Substitutions in a nanobody modelled against a DUF5615 family PIN-like protein

The site on the DUF5615 family PIN-like protein from an Ignavibacteria bacterium posed a problem of mixed chemistry. Aromatic and aliphatic side chains lay among lysines and glutamates, across both helices and strands, so a binder had to cover nonpolar surface without burying polar groups unpartnered. All structures and binding changes described here were computed, not measured.

Target sequence: MSLLFDNNLSVKLVQLLSDCFPGSVHVIDIGMQNSNDLDIWKYAKDKDLTIVSKDKDFYHLSSALGSPPKLIWMIVGNCKIMDTVDIIRTNQEEIIDFILGGKDMLVLERSQI

Starting nanobody sequence: QVQLQESGGGLVQAGGSLRLSCAASGRTFGILFMGWYRQAPGKERELVATIDSDGSPFYADSVRGRFTIARDNAKNTVYLQMNSLNPEDTAVYYCNAVRRSDYTNQAENYWGQGTQVTVSS

Predicted starting complex, target first:
Amino acid sequence: MSLLFDNNLSVKLVQLLSDCFPGSVHVIDIGMQNSNDLDIWKYAKDKDLTIVSKDKDFYHLSSALGSPPKLIWMIVGNCKIMDTVDIIRTNQEEIIDFILGGKDMLVLERSQI
Amino acid sequence: QVQLQESGGGLVQAGGSLRLSCAASGRTFGILFMGWYRQAPGKERELVATIDSDGSPFYADSVRGRFTIARDNAKNTVYLQMNSLNPEDTAVYYCNAVRRSDYTNQAENYWGQGTQVTVSS
């Protein structure tokens, strides 16, 4: 279960979540920090990665094109990196079920933690 | 489940206007976004406009300034006002809703059957 974190999330999430999502990467790690969203979308599809982002543009791509790749859309606003880690860890089982399941999109919010 | 019913499509001359409507029914609680996508023959489906539950719109560059999306949350209805139409706007227009499940954070798209918009020169 490998995640791809977009620019609007910290690169530190890769290490901070390496115990539950090993093999995850950030767009910086793959040299795509300046790439447009469609190129990132295609990369994630080719590498069987699940995109994690706060960006509405990935929501629009998911709706238009469907999975793969799957999208975890974080509606979390401005929050601390450890709040983001806690949201992902708290939802780890649902994220795994989502990745293995048939739905295209998972929506995570901050207020329920 | 959610059912989406589009209306307002048709034939119009270039420079004209049309207003599309889409009413959502069924399990409409949990709808996060509604919007419009379009598909011309031989092309992929593409974004036209979306609007979230707070009324914040988003527009594709090709329609910005010409189209306006609005949402009536009490009626679970979204409207697309299309002005200054040109032949390149000819497509089937699909209403879309994104709804979060009652029991999980998973979401899925719902689609209407589409309404034809034809802009003649």
């Amino acid at each position: 279960m490998s995640l791809l974190f977009d620019n609007n999330l910290s690169v530190k999430l890769v290490q901070l979540l390496s115990d539950c999502f090993p093999g995850s990467v950030h767009v910086i790690d793959i040299g795509m920090q300046n790439s447009n969203d469609l190129d990132i979308w295609k990369y994630a599809k080719d590498k069987d990665l699940t995109i994690v982002s706060k960006d509405k543009d990935f929501y629009h791509l998911s709706s238009a094109l469907g999975s793969p790749p799957k999208l975890i859309w974080m509606i979390v606003g401005n929050c601390k990196i450890m709040d983001t880690v806690d949201i992902i860890r708290t939802n780890q089982e649902e994220i795994i079920d989502f990745i293995l399941g048939g739905k295209d999109m998972l929506v995570l919010e901050r207020s329920q933690i | 489940q959610v059912q989406l019913q589009e209306s307002g499509g048709g034939l119009v001359q270039a420079g004209g206007s049309l207003r599309l409507s889409c009413a959502a029914s069924g399990r409409t609680f949990g709808i996060l976004f509604m919007g419009w996508y379009r598909q011309a023959p031989g092309k992929e489906r593409e974004l036209v406009a979306t609007i979230d539950s707070d009324g914040s719109p988003f527009y594709a560059d090709s329609v910005r300034g010409r189209f306006t999306i609005a949402r009536d949350n009490a009626k679970n209805t979204v409207y697309l006002q299309m002005n200054s139409l040109n032949p390149e706007d000819t497509a089937v227009y699909y209403c879309n809703a994104v709804r979060r499940s009652d029991y999980t954070n998973q979401a899925e798209n719902y689609w209407g059957q589409g309404t034809q918009v034809t802009v003649s020169s």

Residues were numbered sequentially along each chain, not by an antibody scheme. All substitutions were in the binder, and each design was made from, and compared with, the best so far, called the template.

When it came to p.Phe58Leu, predicted binding to the target got worse. Both side chains at this CDR2 position lay against target His60, so the contacts did not explain the decline. The starting design remained the template.

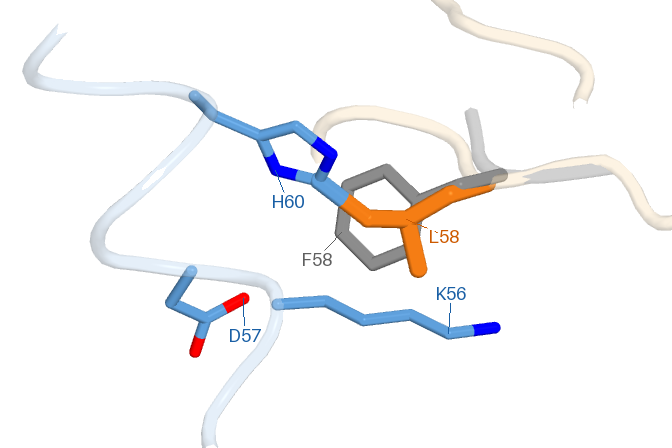
The p.Phe58Leu substitution near target Lys56, Asp57 and His60, with the old side chain gray, the new one orange and target residues blue. Here and below, any dashes link polar atoms that lie close in one sampled model; the text counts only contacts that most of the models share.

With p.Phe58Thr and p.Arg100Lys on the binder, predicted affinity increased, and this design became the template. Thr58 kept the contact with target His60. In CDR3, Arg100 had rested on target Val107 and formed a salt bridge with target Glu109, whereas Lys100, though still positive, only grazed them. The contacts did not account for the gain, and neither substitution could be credited alone.

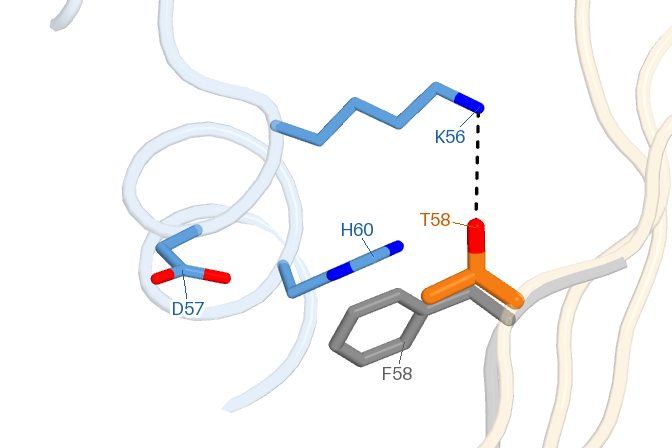
The p.Phe58Thr substitution near target Lys56, Asp57 and His60.

Swapped into the template, p.Ala107Val impaired modelled binding. This CDR3 residue kept its backbone hydrogen bond with target Met105 and added packing against target Met105 and Val107, but binder Leu32 lost its contact with target Val107. The larger side chain may have crowded the pairing between loop and strand.

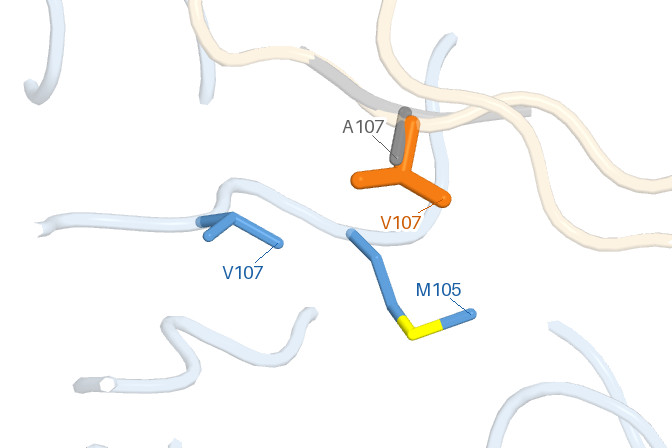
The p.Ala107Val substitution beside target Met105 and Val107.

For p.Glu108Phe, predicted binding got much worse. The CDR3 glutamate had formed a salt bridge with target Lys103, which phenylalanine could only lie against, and binder Gln106 also lost contact with target Phe98. Nonpolar contact was apparently a poor exchange for the charge pair.

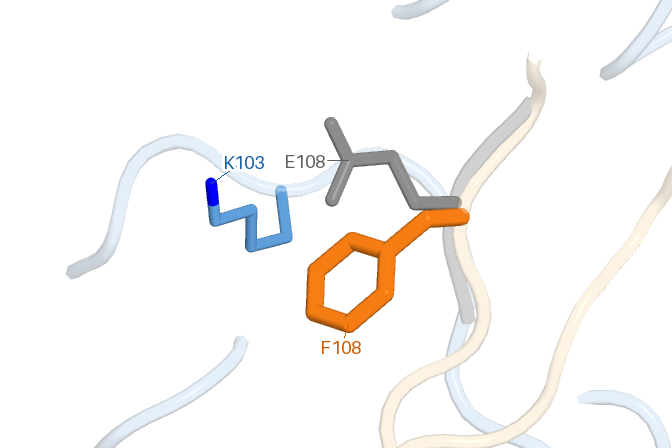
The p.Glu108Phe substitution beside target Lys103.

With p.Ala107Tyr, computed affinity fell far below that of the template. Where alanine had paired with the backbone of target Met105, the tyrosine design could not be placed reliably on the target. Together with the valine result, this suggested little room at the position.

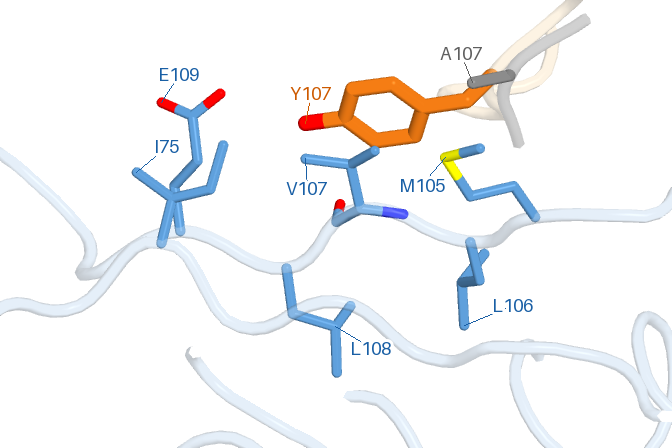
The p.Ala107Tyr variant laid onto the earlier design's pose, near target Met105, Leu106 and Val107.

Introduced together, p.Phe33Met and p.Ala107Val weakened predicted binding. In CDR1, Phe33 had touched target Lys56, Tyr59 and Trp73, and methionine no longer reached Trp73. Binder Val107 made the same contacts as before, while binder Gln106 lost target Phe98. Since the valine had been unfavorable alone, the decline could not be assigned to methionine.

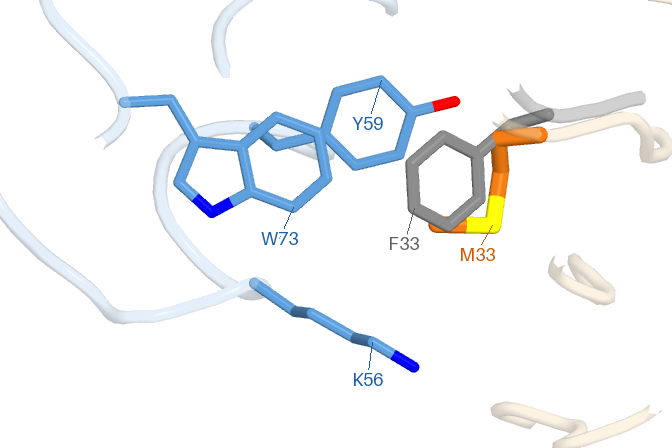
The p.Phe33Met substitution among target Lys56, Tyr59 and Trp73.

In the case of p.Thr50Val, predicted binding got worse. The CDR2 threonine had hydrogen-bonded to target His60, whereas valine only packed against it. Because the two side chains are similar in shape, the missing hydroxyl was the likely cause.

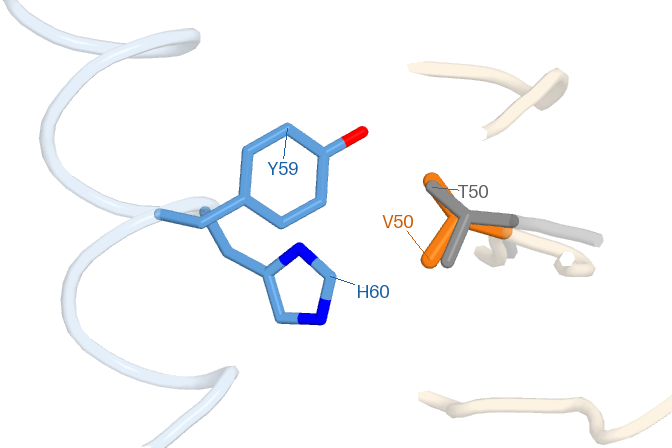
The p.Thr50Val substitution near target Tyr59 and His60.

With p.Thr58Ile and p.Asn105Asp, modelled affinity decreased sharply, and no dependable pose emerged. Binder Thr58 had touched target His60. Asn105, in CDR3, had hydrogen-bonded to target Asn91 and Glu94, packed against target Leu106 and Leu108, and paired with the backbone of target Val107. Aspartate would put a negative charge beside that glutamate, a plausible penalty, although the isoleucine may also have contributed.

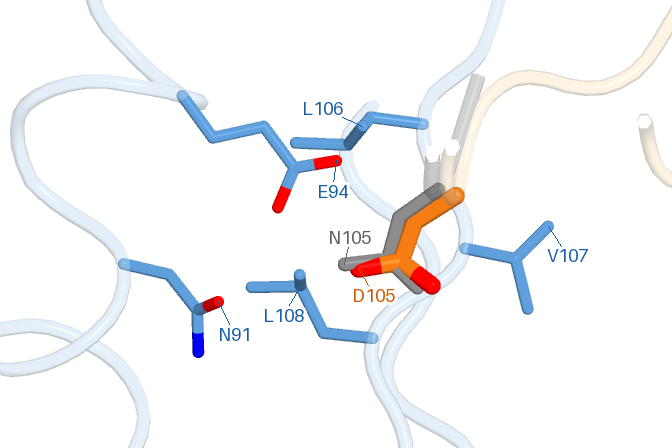
The p.Asn105Asp substitution near target Asn91, Glu94 and Val107.

Placed in the template, p.Leu32Arg and p.Asn105Thr greatly impaired predicted binding. In CDR1, Arg32 traded leucine's packing on target Val107 for a salt bridge with target Glu109, and binder Lys100 settled against that valine. Thr105 kept the backbone pairing and the contact with target Leu106 but lost the hydrogen bonds to target Asn91 and Glu94. Binder Asn109 also left target Ser63. The new charge pair apparently could not offset these losses.

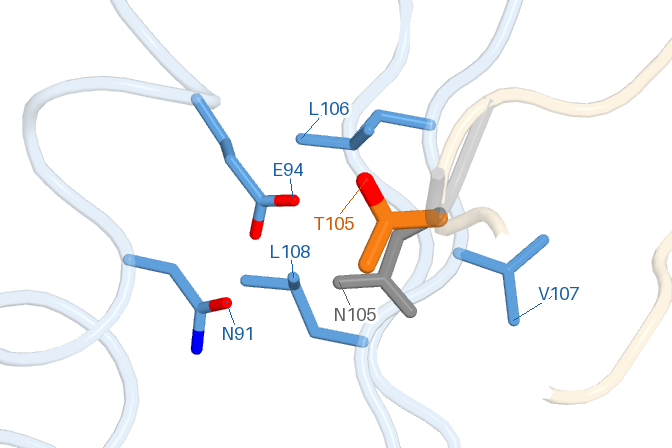
The p.Asn105Thr substitution near target Asn91, Glu94 and Leu106.

As for p.Leu32Ile, predicted binding stayed about where it was, and the template was kept. Isoleucine only brushed target Val107, on which leucine had rested, suggesting some tolerance in this nonpolar contact.

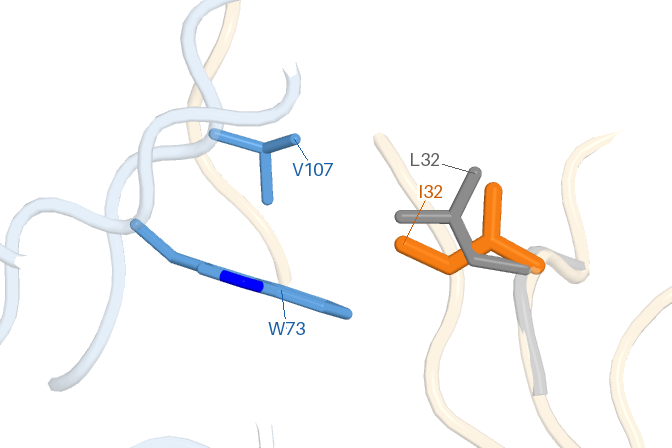
The p.Leu32Ile substitution near target Trp73 and Val107.

With p.Lys100Ile, computed affinity decreased relative to the template. Lysine had lightly touched target Val107 and Glu109, while isoleucine made no lasting contact. Binder Leu32 also lost target Val107, and binder Asn105 lost target Asn91 and Leu106. A long, positive side chain near the glutamate may have helped to seat the loop.

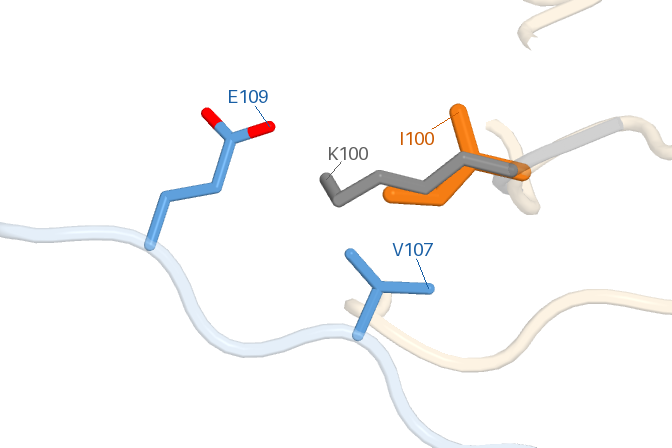
The p.Lys100Ile substitution near target Val107 and Glu109.

Swapped in together, p.Phe33Met and p.Thr50Trp strongly impaired modelled binding. Met33 retained target Tyr59 and Trp73 but not Lys56. Trp50 lay against target Tyr59 and His60 without threonine's hydrogen bond, and binder Thr58 lost its contact with His60. The bulky ring was a plausible cause, though it was not tested alone.

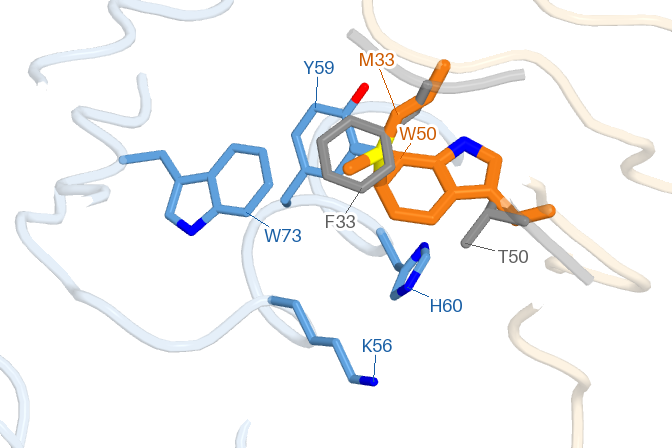
The p.Phe33Met and p.Thr50Trp substitutions near target Lys56, Tyr59, His60 and Trp73.

When it came to p.Gln106Tyr, predicted binding got better, and this design became the template. Tyrosine kept the CDR3 glutamine's contacts with target Phe98, Lys103 and Leu106, added packing against target Glu94, and hydrogen-bonded to the backbone of Phe98. A ring with a polar tip seemed well matched to this partly nonpolar patch.

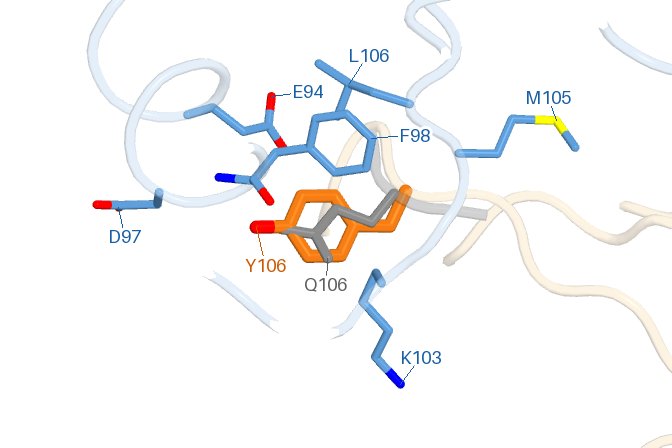
The p.Gln106Tyr substitution among target Glu94, Phe98, Lys103 and Leu106.

With p.Phe33Met and p.Ser56Leu, predicted affinity increased, and both were carried into the template. Met33 again touched target Tyr59 and Trp73 but gave up Lys56, while Leu56 in CDR2, like the serine before it, only skimmed target Lys56. The contacts did not explain the gain, but the result suggested that methionine's partners had driven its earlier declines.

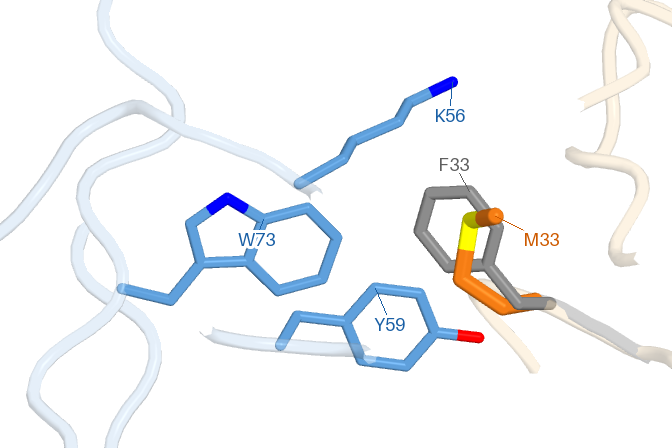
The p.Phe33Met substitution near target Lys56, Tyr59 and Trp73.

Introduced into the template, p.Thr50Pro and p.Asn105Arg severely impaired predicted binding. Pro50 touched target His60 without a hydrogen bond, although binder Thr58 supplied one. Arg105 kept the backbone pairing and the bond to target Asn91 and formed a salt bridge with target Glu94, but lost target Leu108. Binder Tyr106 lost the contacts it had added, and binder Leu32 left target Val107. Arginine may have displaced its neighbor, but proline's share was unresolved.

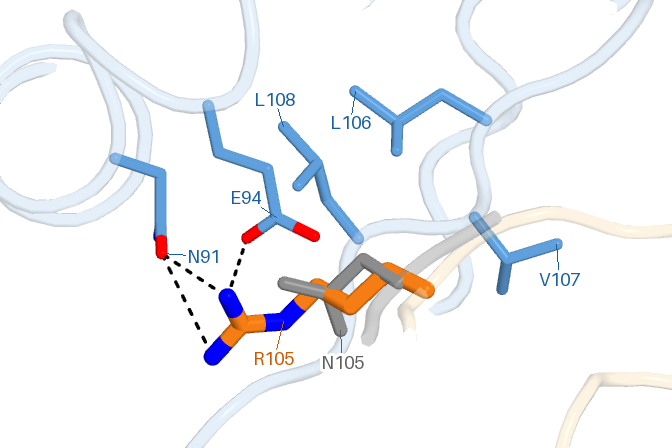
The p.Asn105Arg substitution near target Asn91, Glu94 and Leu108.

For p.Leu56Ala with p.Tyr106Pro, modelled binding got far worse. Ala56 lost leucine's faint contact with target Lys56, and Pro106 touched only target Leu106. Binder Asn105 lost its hydrogen bonds to target Asn91 and Glu94, despite gains elsewhere between binder Asn96 and target Tyr59 and between binder Lys100 and target Glu109. Proline, which restricts the backbone, may have distorted CDR3 as well as removing the aromatic ring.

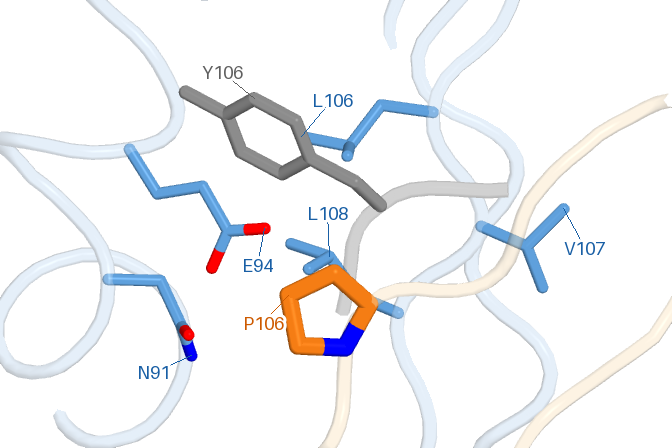
The p.Tyr106Pro substitution near target Asn91, Glu94 and Leu106, with the old binder laid onto the new pose.

With p.Ala107Ile and p.Asn109Leu, computed affinity dropped steeply. Ile107 kept alanine's contacts with target Met105 and reached target Val107, which binder Leu32 lost. In CDR3, Leu109 touched target Ser63 and Met105 but lacked asparagine's hydrogen bond to Ser63. The salt bridges from binder Lys100 and Glu108, both present in this template, disappeared. Crowding at binder position 107 was again plausible, although its effect was not isolated.

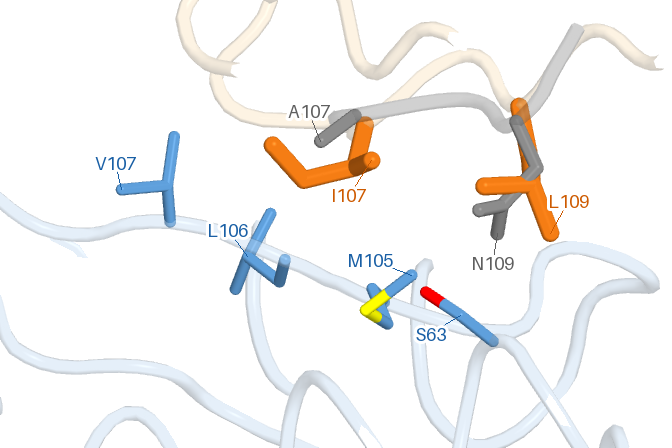
The p.Ala107Ile and p.Asn109Leu substitutions near target Ser63, Met105 and Val107.

Swapped into the template, p.Thr50Asn and p.Glu108Asp greatly weakened predicted binding. Asn50 still hydrogen-bonded to target His60, though without threonine's packing, and the shorter Asp108 still formed the salt bridge with target Lys103. The contacts did little to explain so large a decline, suggesting that geometry mattered as well as polarity.

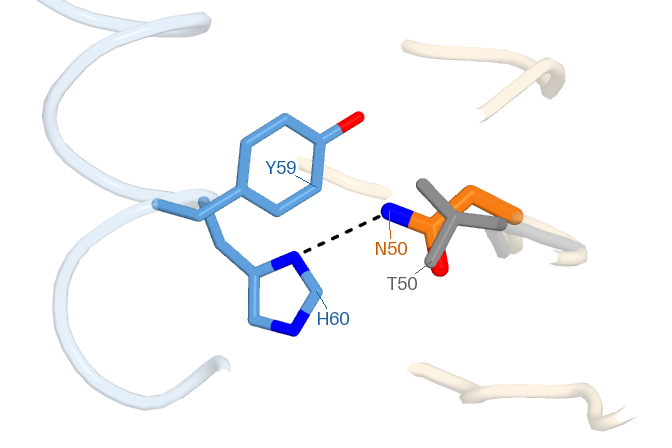
The p.Thr50Asn substitution near target Tyr59 and His60.

The best design overall carried p.Phe33Met, p.Ser56Leu, p.Phe58Thr, p.Arg100Lys and p.Gln106Tyr. It was predicted to bind far better than the starting nanobody, with a confidently modelled interface.

Final sequence: QVQLQESGGGLVQAGGSLRLSCAASGRTFGILMMGWYRQAPGKERELVATIDSDGLPTYADSVRGRFTIARDNAKNTVYLQMNSLNPEDTAVYYCNAVRKSDYTNYAENYWGQGTQVTVSS

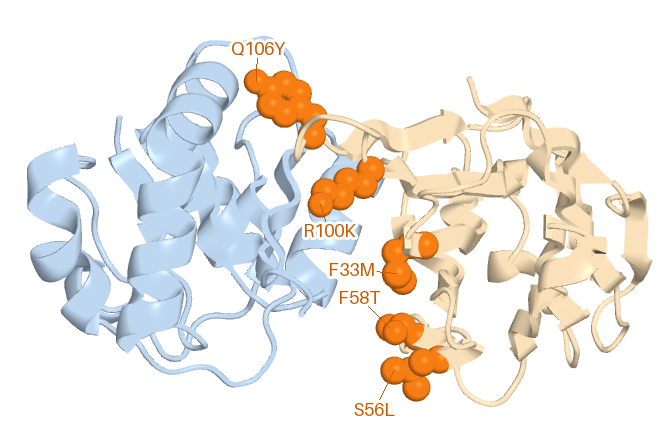
The final complex, with the target pale blue, the binder pale orange and side chains that differ from the start as orange spheres.

The predictions favored a CDR3 paired with the backbone of target Met105 and Val107. Within it, they favored a neutral amide at 105 for target Asn91 and Glu94, tyrosine at 106 against target Phe98, and a small alanine at 107. Binder Glu108 and Lys100 complemented target Lys103 and Glu109, and binder Asn109 bonded to target Ser63. Outside CDR3, the favored arrangement set the hydroxyl of binder Thr50 at target His60, binder Asp52 at target Lys56, and nonpolar side chains at 32 and 33 over target Val107, Tyr59 and Trp73. Framework Tyr37 and Leu47, which were never varied, covered the helical surface from target His60 to Ala64. The predictions argued against bulk at binder position 107, against nonpolar replacements at 50, 100 and 108, and, on evidence from paired substitutions only, against replacing Asn105 or putting proline at 106.